The target is a DUF2835 domain-containing protein from Shewanella, possibly a single domain of it, and the binder is an antibody Fv.

Target sequence: MEFYFSLRVSYDDFLPYYQGTVSKVLVKDAQGRELLINGRYFRPFVNSLGVNGNFKLSLDGQGNFVLLELV

Starting design: VH: EVQLVQSGAEVKKPGASVKVSCKASGYSITRGFSHWVRQAPGQGLEWIGGIFVGIGKSFYRRKFQGRVTMTADTSTSTVYMELSSLRSEDTAVYYCARESLAVLAMIYWGQGTLVTVSS VL: DVQVTQSPSSLSASVGDRVTITCRSSESSDEDDDDDFLSWYLHKPGKAPQLLIYEASKRASGVPDRFSGSGSGTDFTLTISSLQPEDFATYYCQQDYSNTFTFGQGTKVEIK

Predicted structure:
């Protein structure tokens, strides 16, 4: 199962996920479907400008995380 | 293929510093978290800290705060750990390790660097 | 700091035995207890550690299916369903909490 979304979060706004005070990021696709994703999965994509990009999330048949990619 | 290759063994006197390198190939060190872990003789694994190269932030286990510095050189794909004010208790094998995009755990490990601190 | 405690500290077992190691942490890795960023490693003298299990129950690539992880929140278990000669090693759990990564003290599995 694939879920496409955009995320535009500044470094300061994303920092709480790395500090452990907030664990989940709410994302929404173009059809308005919402998903909570653990902020830790964004670790590979964070830079000094925060987390910014268009993403493809791949889930297995049980809804478990498989891979997150920039598209 | 991802590889982490560490610098060679070091012998130091108490009070000195040591800087261990970890050269990465097969991935960008600016993505994800690079860790340093050690094992002293007869002891368990001990996380020292890690660096998010992409944001320039390091996180250290409290016990090492003030004695450890982690840095990176993106042009050589290398992360470093420097431990200062060495004591005999710092004698250990030091490992670098890192996560992958899909596995947020220490899936890739360097070969280890023996650091011996003796008077 | 998060405290991570394994039990037992050591055990003796025979090839073919079922082995169970427990891990307890003082904090959940996730504020909601939905996700468990708890990993298990195998470590032999002279070699780098090897990841066995991540996210409590996911087996790393190339790890035999006799290794399984279970548990949630603060209590976790590694099970080896039928111990093999190559499984005599020290096993560590490790929790990811707030960019702090804490290993348990280890469990040494020895041949009986």
């Amino acid at each position: 199962m694939e879920f496409y979304f955009s995320l535009r979060v500044s470094y300061d706004d994303f920092l709480p996920y790395y500090q452990g005070t907030v664990s989940k990021v709410l994302v929404k696709d173009a059809q308005g479907r919402e998903l909570l994703i653990n902020g830790r999965y964004f670790r590979p994509f964070v830079n000094s400008l925060g987390v910014n990009g268009n993403f493809k999330l791949s889930l297995d048949g049980q809804g478990n995380f498989v891979l997150l990619e920039l598209v | 293929e991802v590889q982490l290759v560490q610098s060679g063994a070091e012998v130091k006197k108490p009070g000195a510093s040591v800087k261990v390198s970890c050269k990465a190939s097969g991935y960008s060190i600016t993505r994800g978290f690079s860790h340093w872990v050690r094992q002293a003789p007869g002891q368990g694994l001990e996380w020292i800290g890690g660096i998010f190269v992409g944001i320039g932030k390091s996180f250290y286990r409290r016990k090492f705060q003030g004695r450890v510095t982690m840095t990176a050189d993106t042009s050589t794909s290398t992360v470093y750990m420097e431990l200062s004010s060495l004591r005999s208790e710092d004698t250990a094998v030091y490992y670098c390790a890192r996560e992958s995009l899909a596995v947020l755990a220490m899936i890739y490990w360097g070969q280890g660097t023996l650091v011996t601190v003796s008077s | 700091d998060v405290q991570v405690t394994q039990s037992p500290s050591s055990l003796s077992a025979s090839v073919g035995d079922r082995v169970t190691i427990t891990c307890r942490s003082s904090e959940s890795s996730d504020e909601d207890d939905d996700d468990d960023f708890l990993s298990w490693y195998l470590h032999k003298p002279g070699k780098a550690p090897q990841l066995l299990i991540y996210e409590a129950s996911k087996r790393a690539s190339g790890v035999p299916d006799r290794f399984s992880g279970s548990g949630s929140g603060t209590d976790f278990t590694l099970t080896i369903s039928s111990l093999q000669p190559e499984d005599f090693a020290t096993y560590y759990c490790q929790q990811d909490y707030s960019n702090t990564f804490t290993f348990g003290q280890g469990t040494k599995v020895e041949i009986k």

The site includes helical residues Y11, Y18, Q19, R40, Y41 and R43, strand residues such as K24 and N38, and the loop stretches G20 to S23 and P44 to S48. Numbering runs sequentially along each chain and follows no antibody scheme. All structures and outcomes here come from a structural model, so they are plausible predictions that no experiment has checked.

## Heavy-chain I55H and light-chain F37T

In simulations of the complex, the variant with heavy-chain I55H and light-chain F37T is predicted to bind less favorably than the starting design. In CDR-H2, histidine keeps the isoleucine's contacts with target Y11, V46 and N47 and adds packing and a hydrogen bond to Y18. In CDR-L1, phenylalanine lies against target N38, R40 and Y41, whereas threonine reaches only R40. Light-chain S29 and D30 also lose hydrogen bonds, and light-chain E55 stops packing against target Y41. The missing ring is a plausible cause, though the two changes are not separated.

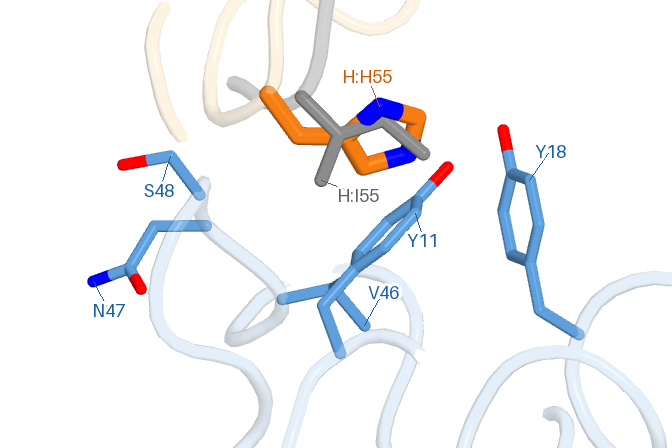
Heavy-chain I55H near target Y11, Y18, V46 and N47, with the old side chain gray, the new one orange and target residues blue. In every panel, a dashed line is a polar contact in that particular model; the text counts only contacts that most of the models share.

## Heavy-chain A102L and light-chain S98K

Heavy-chain A102L and light-chain S98K, when placed in the starting design, shift predicted binding unfavorably. The CDR-H3 alanine only grazes target F65, V66 and L67, and the CDR-L3 serine hydrogen-bonds to the backbone of target Q19. The variant cannot be placed reliably on the target, so its contacts offer no explanation.

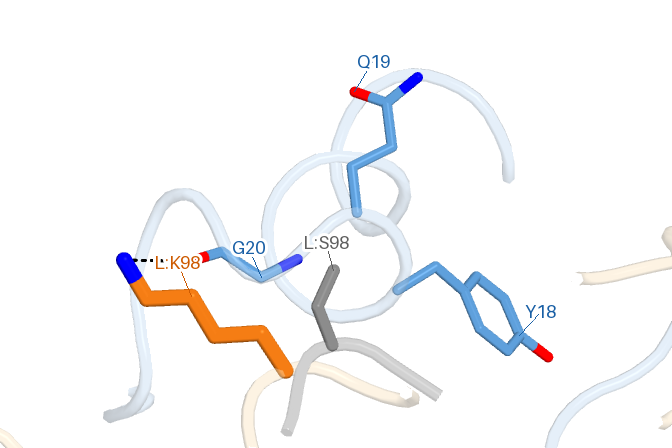
Light-chain S98K beside target Y18, Q19 and G20.

## Heavy-chain F52M

The modeled complex suggests that heavy-chain F52M tightens binding, and this variant becomes the current lead. The CDR-H2 phenylalanine rests against target Y18 and R43, while methionine here contacts only R43. A flexible side chain may fit beside the arginine more easily than a rigid ring, but the contacts alone do not account for the gain.

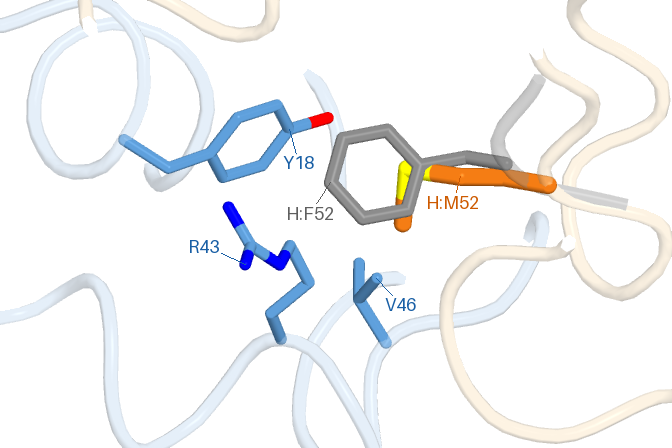
Heavy-chain F52M with target Y18, R43 and V46.

## Light-chain Y97N

Scoring light-chain Y97N predicts essentially unchanged binding, and the change is not kept. Both tyrosine and asparagine at this CDR-L3 position merely brush target R40, so the side chain probably contributes little to the interface.

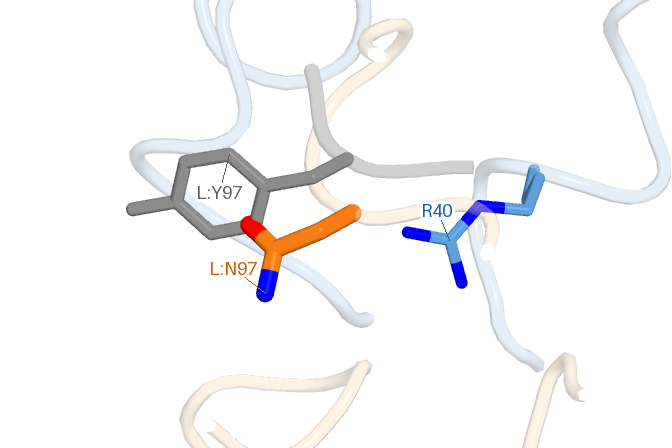
Light-chain Y97N next to target R40.

## Heavy-chain G54S

In simulations, the heavy-chain G54S variant is predicted to bind about as favorably as the current lead. The CDR-H2 glycine forms a backbone-to-backbone hydrogen bond with target S48. Serine instead bonds to the backbone of target V46 and rests against N47. This looks like an even trade along one target loop, and glycine stays.

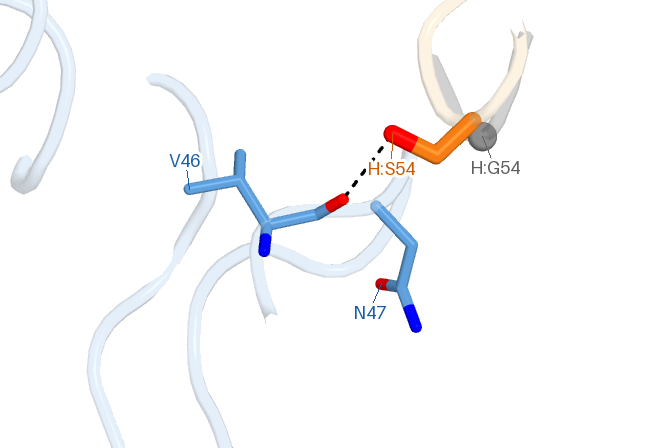
Heavy-chain G54S beside target V46 and N47.

## Light-chain D32F

Light-chain D32F, when placed in the current lead, leaves predicted binding about where it was. The CDR-L1 aspartate has only glancing contact with target S23, and phenylalanine does little more, skimming S23 and K24. Elsewhere, heavy-chain R31 gains packing with target P44. The ring seems to find no surface to bury against, and the change is dropped.

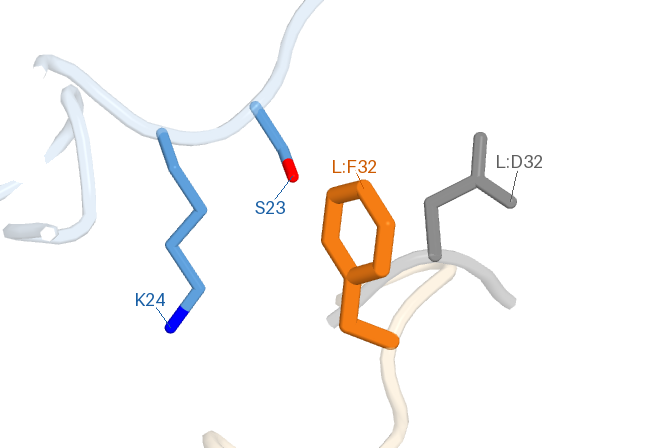
Light-chain D32F near target S23 and K24.

## Light-chain F37Y

The modeled complex suggests that light-chain F37Y loosens binding relative to the current lead. Tyrosine stays against target R40 and hydrogen-bonds to N38, but gives up the phenylalanine's packing with N38 and Y41. Heavy-chain R31 again picks up target P44. Accommodating the hydroxyl may shift the ring, costing more than the hydrogen bond returns, and phenylalanine is retained.

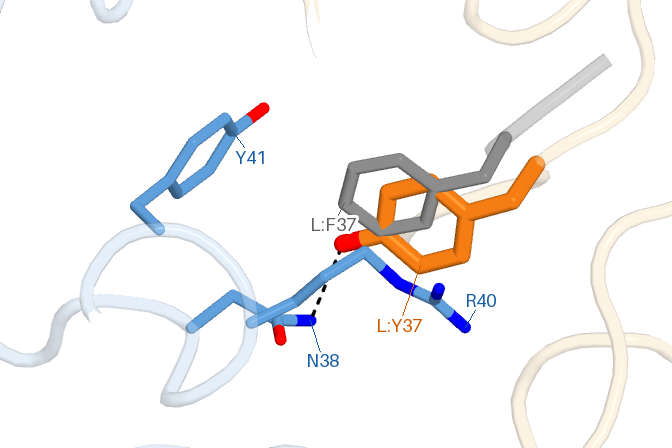
Light-chain F37Y with target N38, R40 and Y41.

## Heavy-chain E99Y

Scoring heavy-chain E99Y predicts far poorer binding, so the current lead stands. The CDR-H3 glutamate forms a salt bridge with target R43, which a neutral tyrosine cannot make. No dependable structure emerges for the variant, so lost charge pairing and added bulk are only inferred causes.

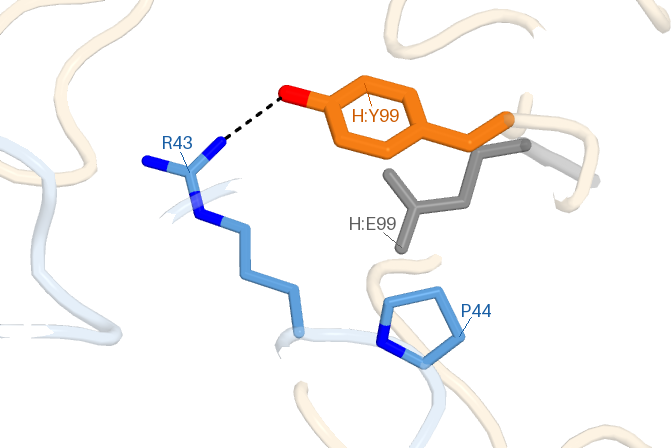
Heavy-chain E99Y near target R43 and P44.

## Heavy-chain L101P and light-chain E31I

In simulations, the variant with heavy-chain L101P and light-chain E31I is predicted to bind more favorably than the current lead, and both changes carry forward. In CDR-H3, leucine contacts target P44 and F45, while proline keeps only P44. In CDR-L1, a glutamate with no stable partner gives way to an isoleucine that rests on target S23. Heavy-chain F59 also gains contact with target Y18. Proline may stiffen its loop and isoleucine may add useful packing, but neither can be credited alone.

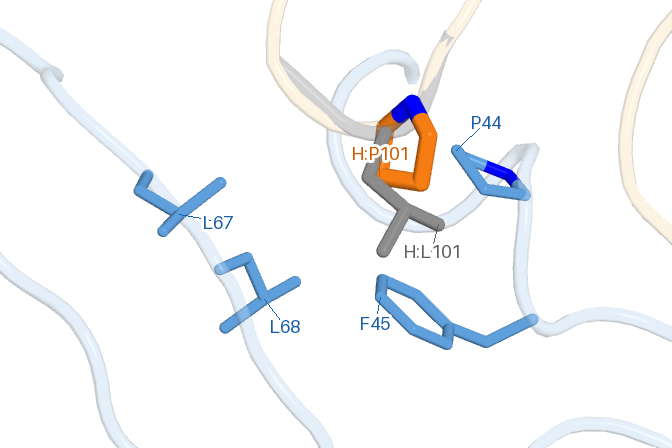
Heavy-chain L101P with target P44, F45, L67 and L68.

## Heavy-chain P101I

Heavy-chain P101I, when placed in the current lead, leaves computed binding roughly unchanged. Isoleucine keeps the contact with target P44 and extends to L67, but target Y18 loses its packing with heavy-chain F59 and its backbone hydrogen bond with light-chain N99. The gains and losses may cancel. Proline stays, though its rigidity does not appear essential.

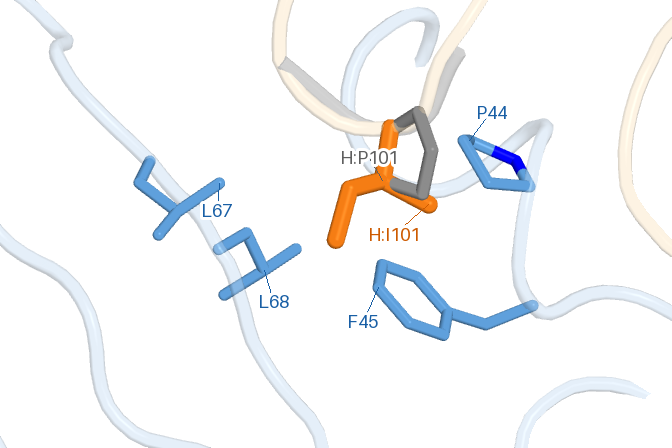
Heavy-chain P101I with target P44, F45, L67 and L68.

## Light-chain S98G

The modeled complex suggests that light-chain S98G tightens binding, and the change joins the current lead. Serine's hydrogen bond to the backbone of target Q19 is replaced by one from the glycine backbone to target R43, and light-chain F101 also settles against R43. Target Y18 meanwhile loses packing with heavy-chain I55 and F59, along with its hydrogen bond to light-chain N99. Glycine's backbone freedom may let CDR-L3 engage the arginine closely enough to outweigh those losses.

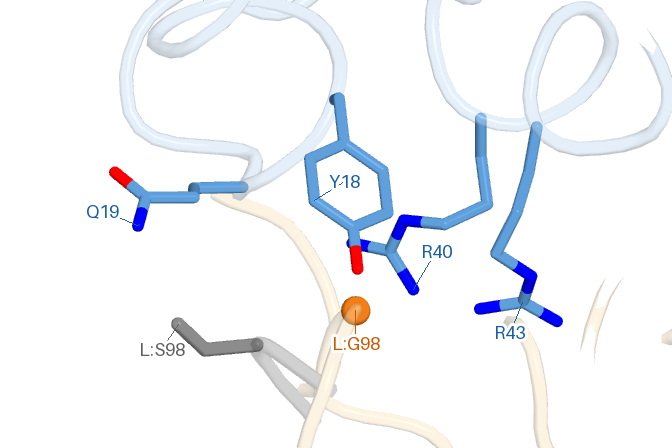
Light-chain S98G among target Y18, Q19, R40 and R43.

## Light-chain G98Y and N99R

Scoring light-chain G98Y with N99R predicts about the same binding, and neither is kept. Tyrosine gives up the backbone bond to target R43, but lies against Q19, G20 and R40 and hydrogen-bonds to R40. Arginine extends the asparagine's contact with target Y18 to Q19.

Heavy-chain I55 and F59 regain target Y18, and light-chain D30 pairs with target K24. Against this, heavy-chain K57 leaves target Y11 and light-chain F101 leaves target R43. With this partner change, a large residue at light-chain position 98 seems able to compensate through different contacts.

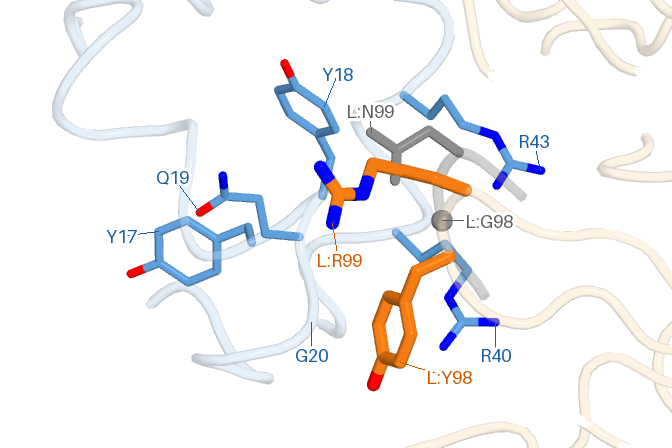
Light-chain G98Y and N99R with target Y18, Q19, G20, R40 and R43.

## Light-chain D96S and G98A

In simulations, the variant with light-chain D96S and G98A is predicted to bind less favorably than the current lead and is set aside. Serine still hydrogen-bonds to target R40 but lacks the aspartate's salt bridges to R40 and R43. Alanine touches target Q19 in place of glycine's bond to R43.

Light-chain D30 and F101 also lose their respective contacts with these two arginines, and heavy-chain K57 leaves target Y11, while light-chain I31 gains target S23. Poorer engagement of the arginines is a likely cause, though each change's share is unknown.

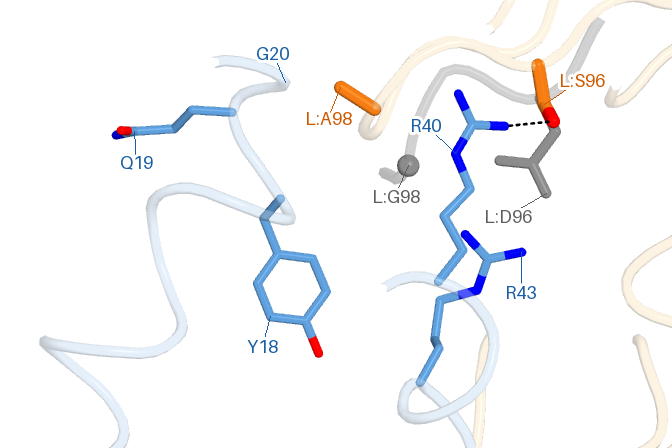
Light-chain D96S and G98A near target Q19, R40 and R43.

## Light-chain F37R and G98L

Light-chain F37R and G98L, when placed in the current lead, shift predicted binding sharply for the worse and are not kept. The new arginine loses the ring's contacts with target N38 and Y41 and puts a positive charge beside target R40. Leucine loses glycine's bond to target R43 and only skims Q19 and G20.

Light-chain D96 loses its salt bridge and backbone bond to target R40, and light-chain D35 switches from target K24 to R40. New packing by heavy-chain F33 and I55 does not compensate. Charge repulsion plausibly disrupts this network, although the leucine may contribute too.

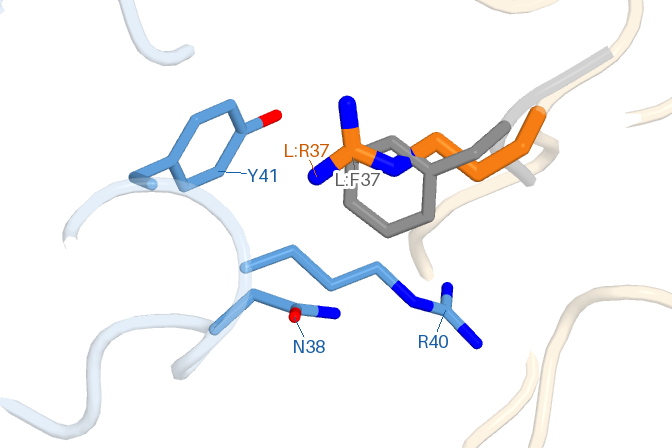
Light-chain F37R with target N38, R40 and Y41.

## Light-chain F37M

The modeled complex suggests that light-chain F37M greatly loosens binding, so phenylalanine stays. Methionine contacts target R40 but not N38 or Y41. Light-chain D30 loses its salt bridge to target R40 and light-chain I31 leaves target T21, while heavy-chain E99 adds packing against target R43. Hydrophobicity alone appears insufficient here, and the flat ring probably matters for spanning this surface.

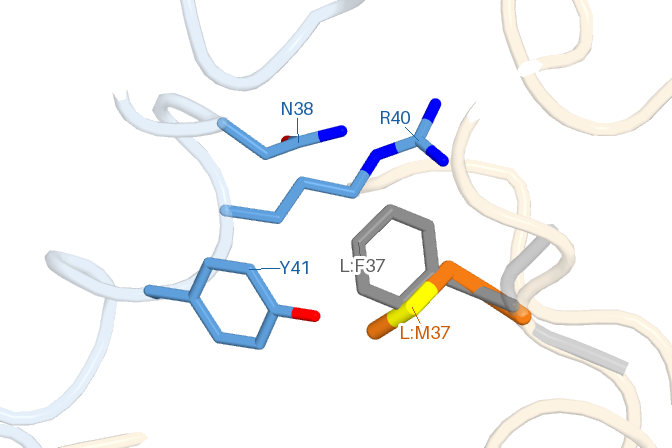
Light-chain F37M with target N38, R40 and Y41.

## The resulting design

The best design overall carries heavy-chain F52M and L101P with light-chain E31I and S98G. It is predicted to bind far better than the starting design, with moderate confidence in the modeled interface.

Final sequence: VH: EVQLVQSGAEVKKPGASVKVSCKASGYSITRGFSHWVRQAPGQGLEWIGGIMVGIGKSFYRRKFQGRVTMTADTSTSTVYMELSSLRSEDTAVYYCARESPAVLAMIYWGQGTLVTVSS VL: DVQVTQSPSSLSASVGDRVTITCRSSESSDIDDDDDFLSWYLHKPGKAPQLLIYEASKRASGVPDRFSGSGSGTDFTLTISSLQPEDFATYYCQQDYGNTFTFGQGTKVEIK

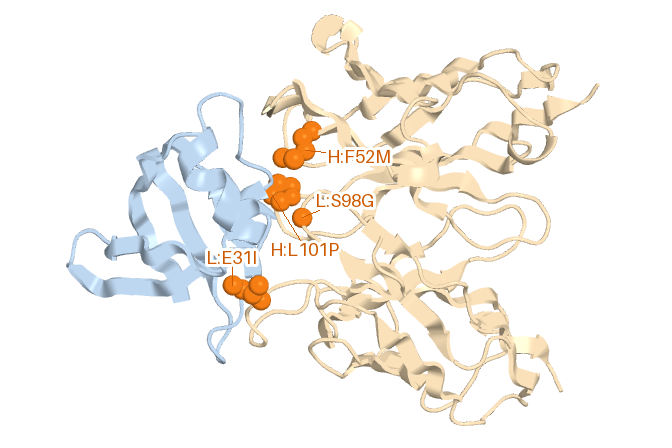
The whole final complex, with the target pale blue, the binder pale orange and side chains that differ from the start as orange spheres.

## What the predictions favor

The predictions favor a binder built around target R40 and R43, with acidic side chains at heavy-chain 99 and light-chain 96. The evidence is more direct for position 99, which is changed alone. Light-chain 37 is best left as phenylalanine, spanning target N38, R40 and Y41. Near target R43, flexibility appears helpful, with methionine favored at heavy-chain 52 and glycine at light-chain 98, although tyrosine there does about as well alongside light-chain N99R.

Around this core, proline or isoleucine at heavy-chain 101 suits target P44, and light-chain I31 rests on target T21 in the final model. Light-chain D34 and D35 pair with target K24, and heavy-chain L104 covers target R40, Y41 and P44, but these positions are untested. Heavy-chain 54 and light-chain 32 and 97 tolerate the changes tried without benefit.

The predictions argue against removing the acids that pair with the target's arginines, placing a positive charge next to target R40, or replacing light-chain F37, even with a residue as similar as tyrosine or as hydrophobic as methionine.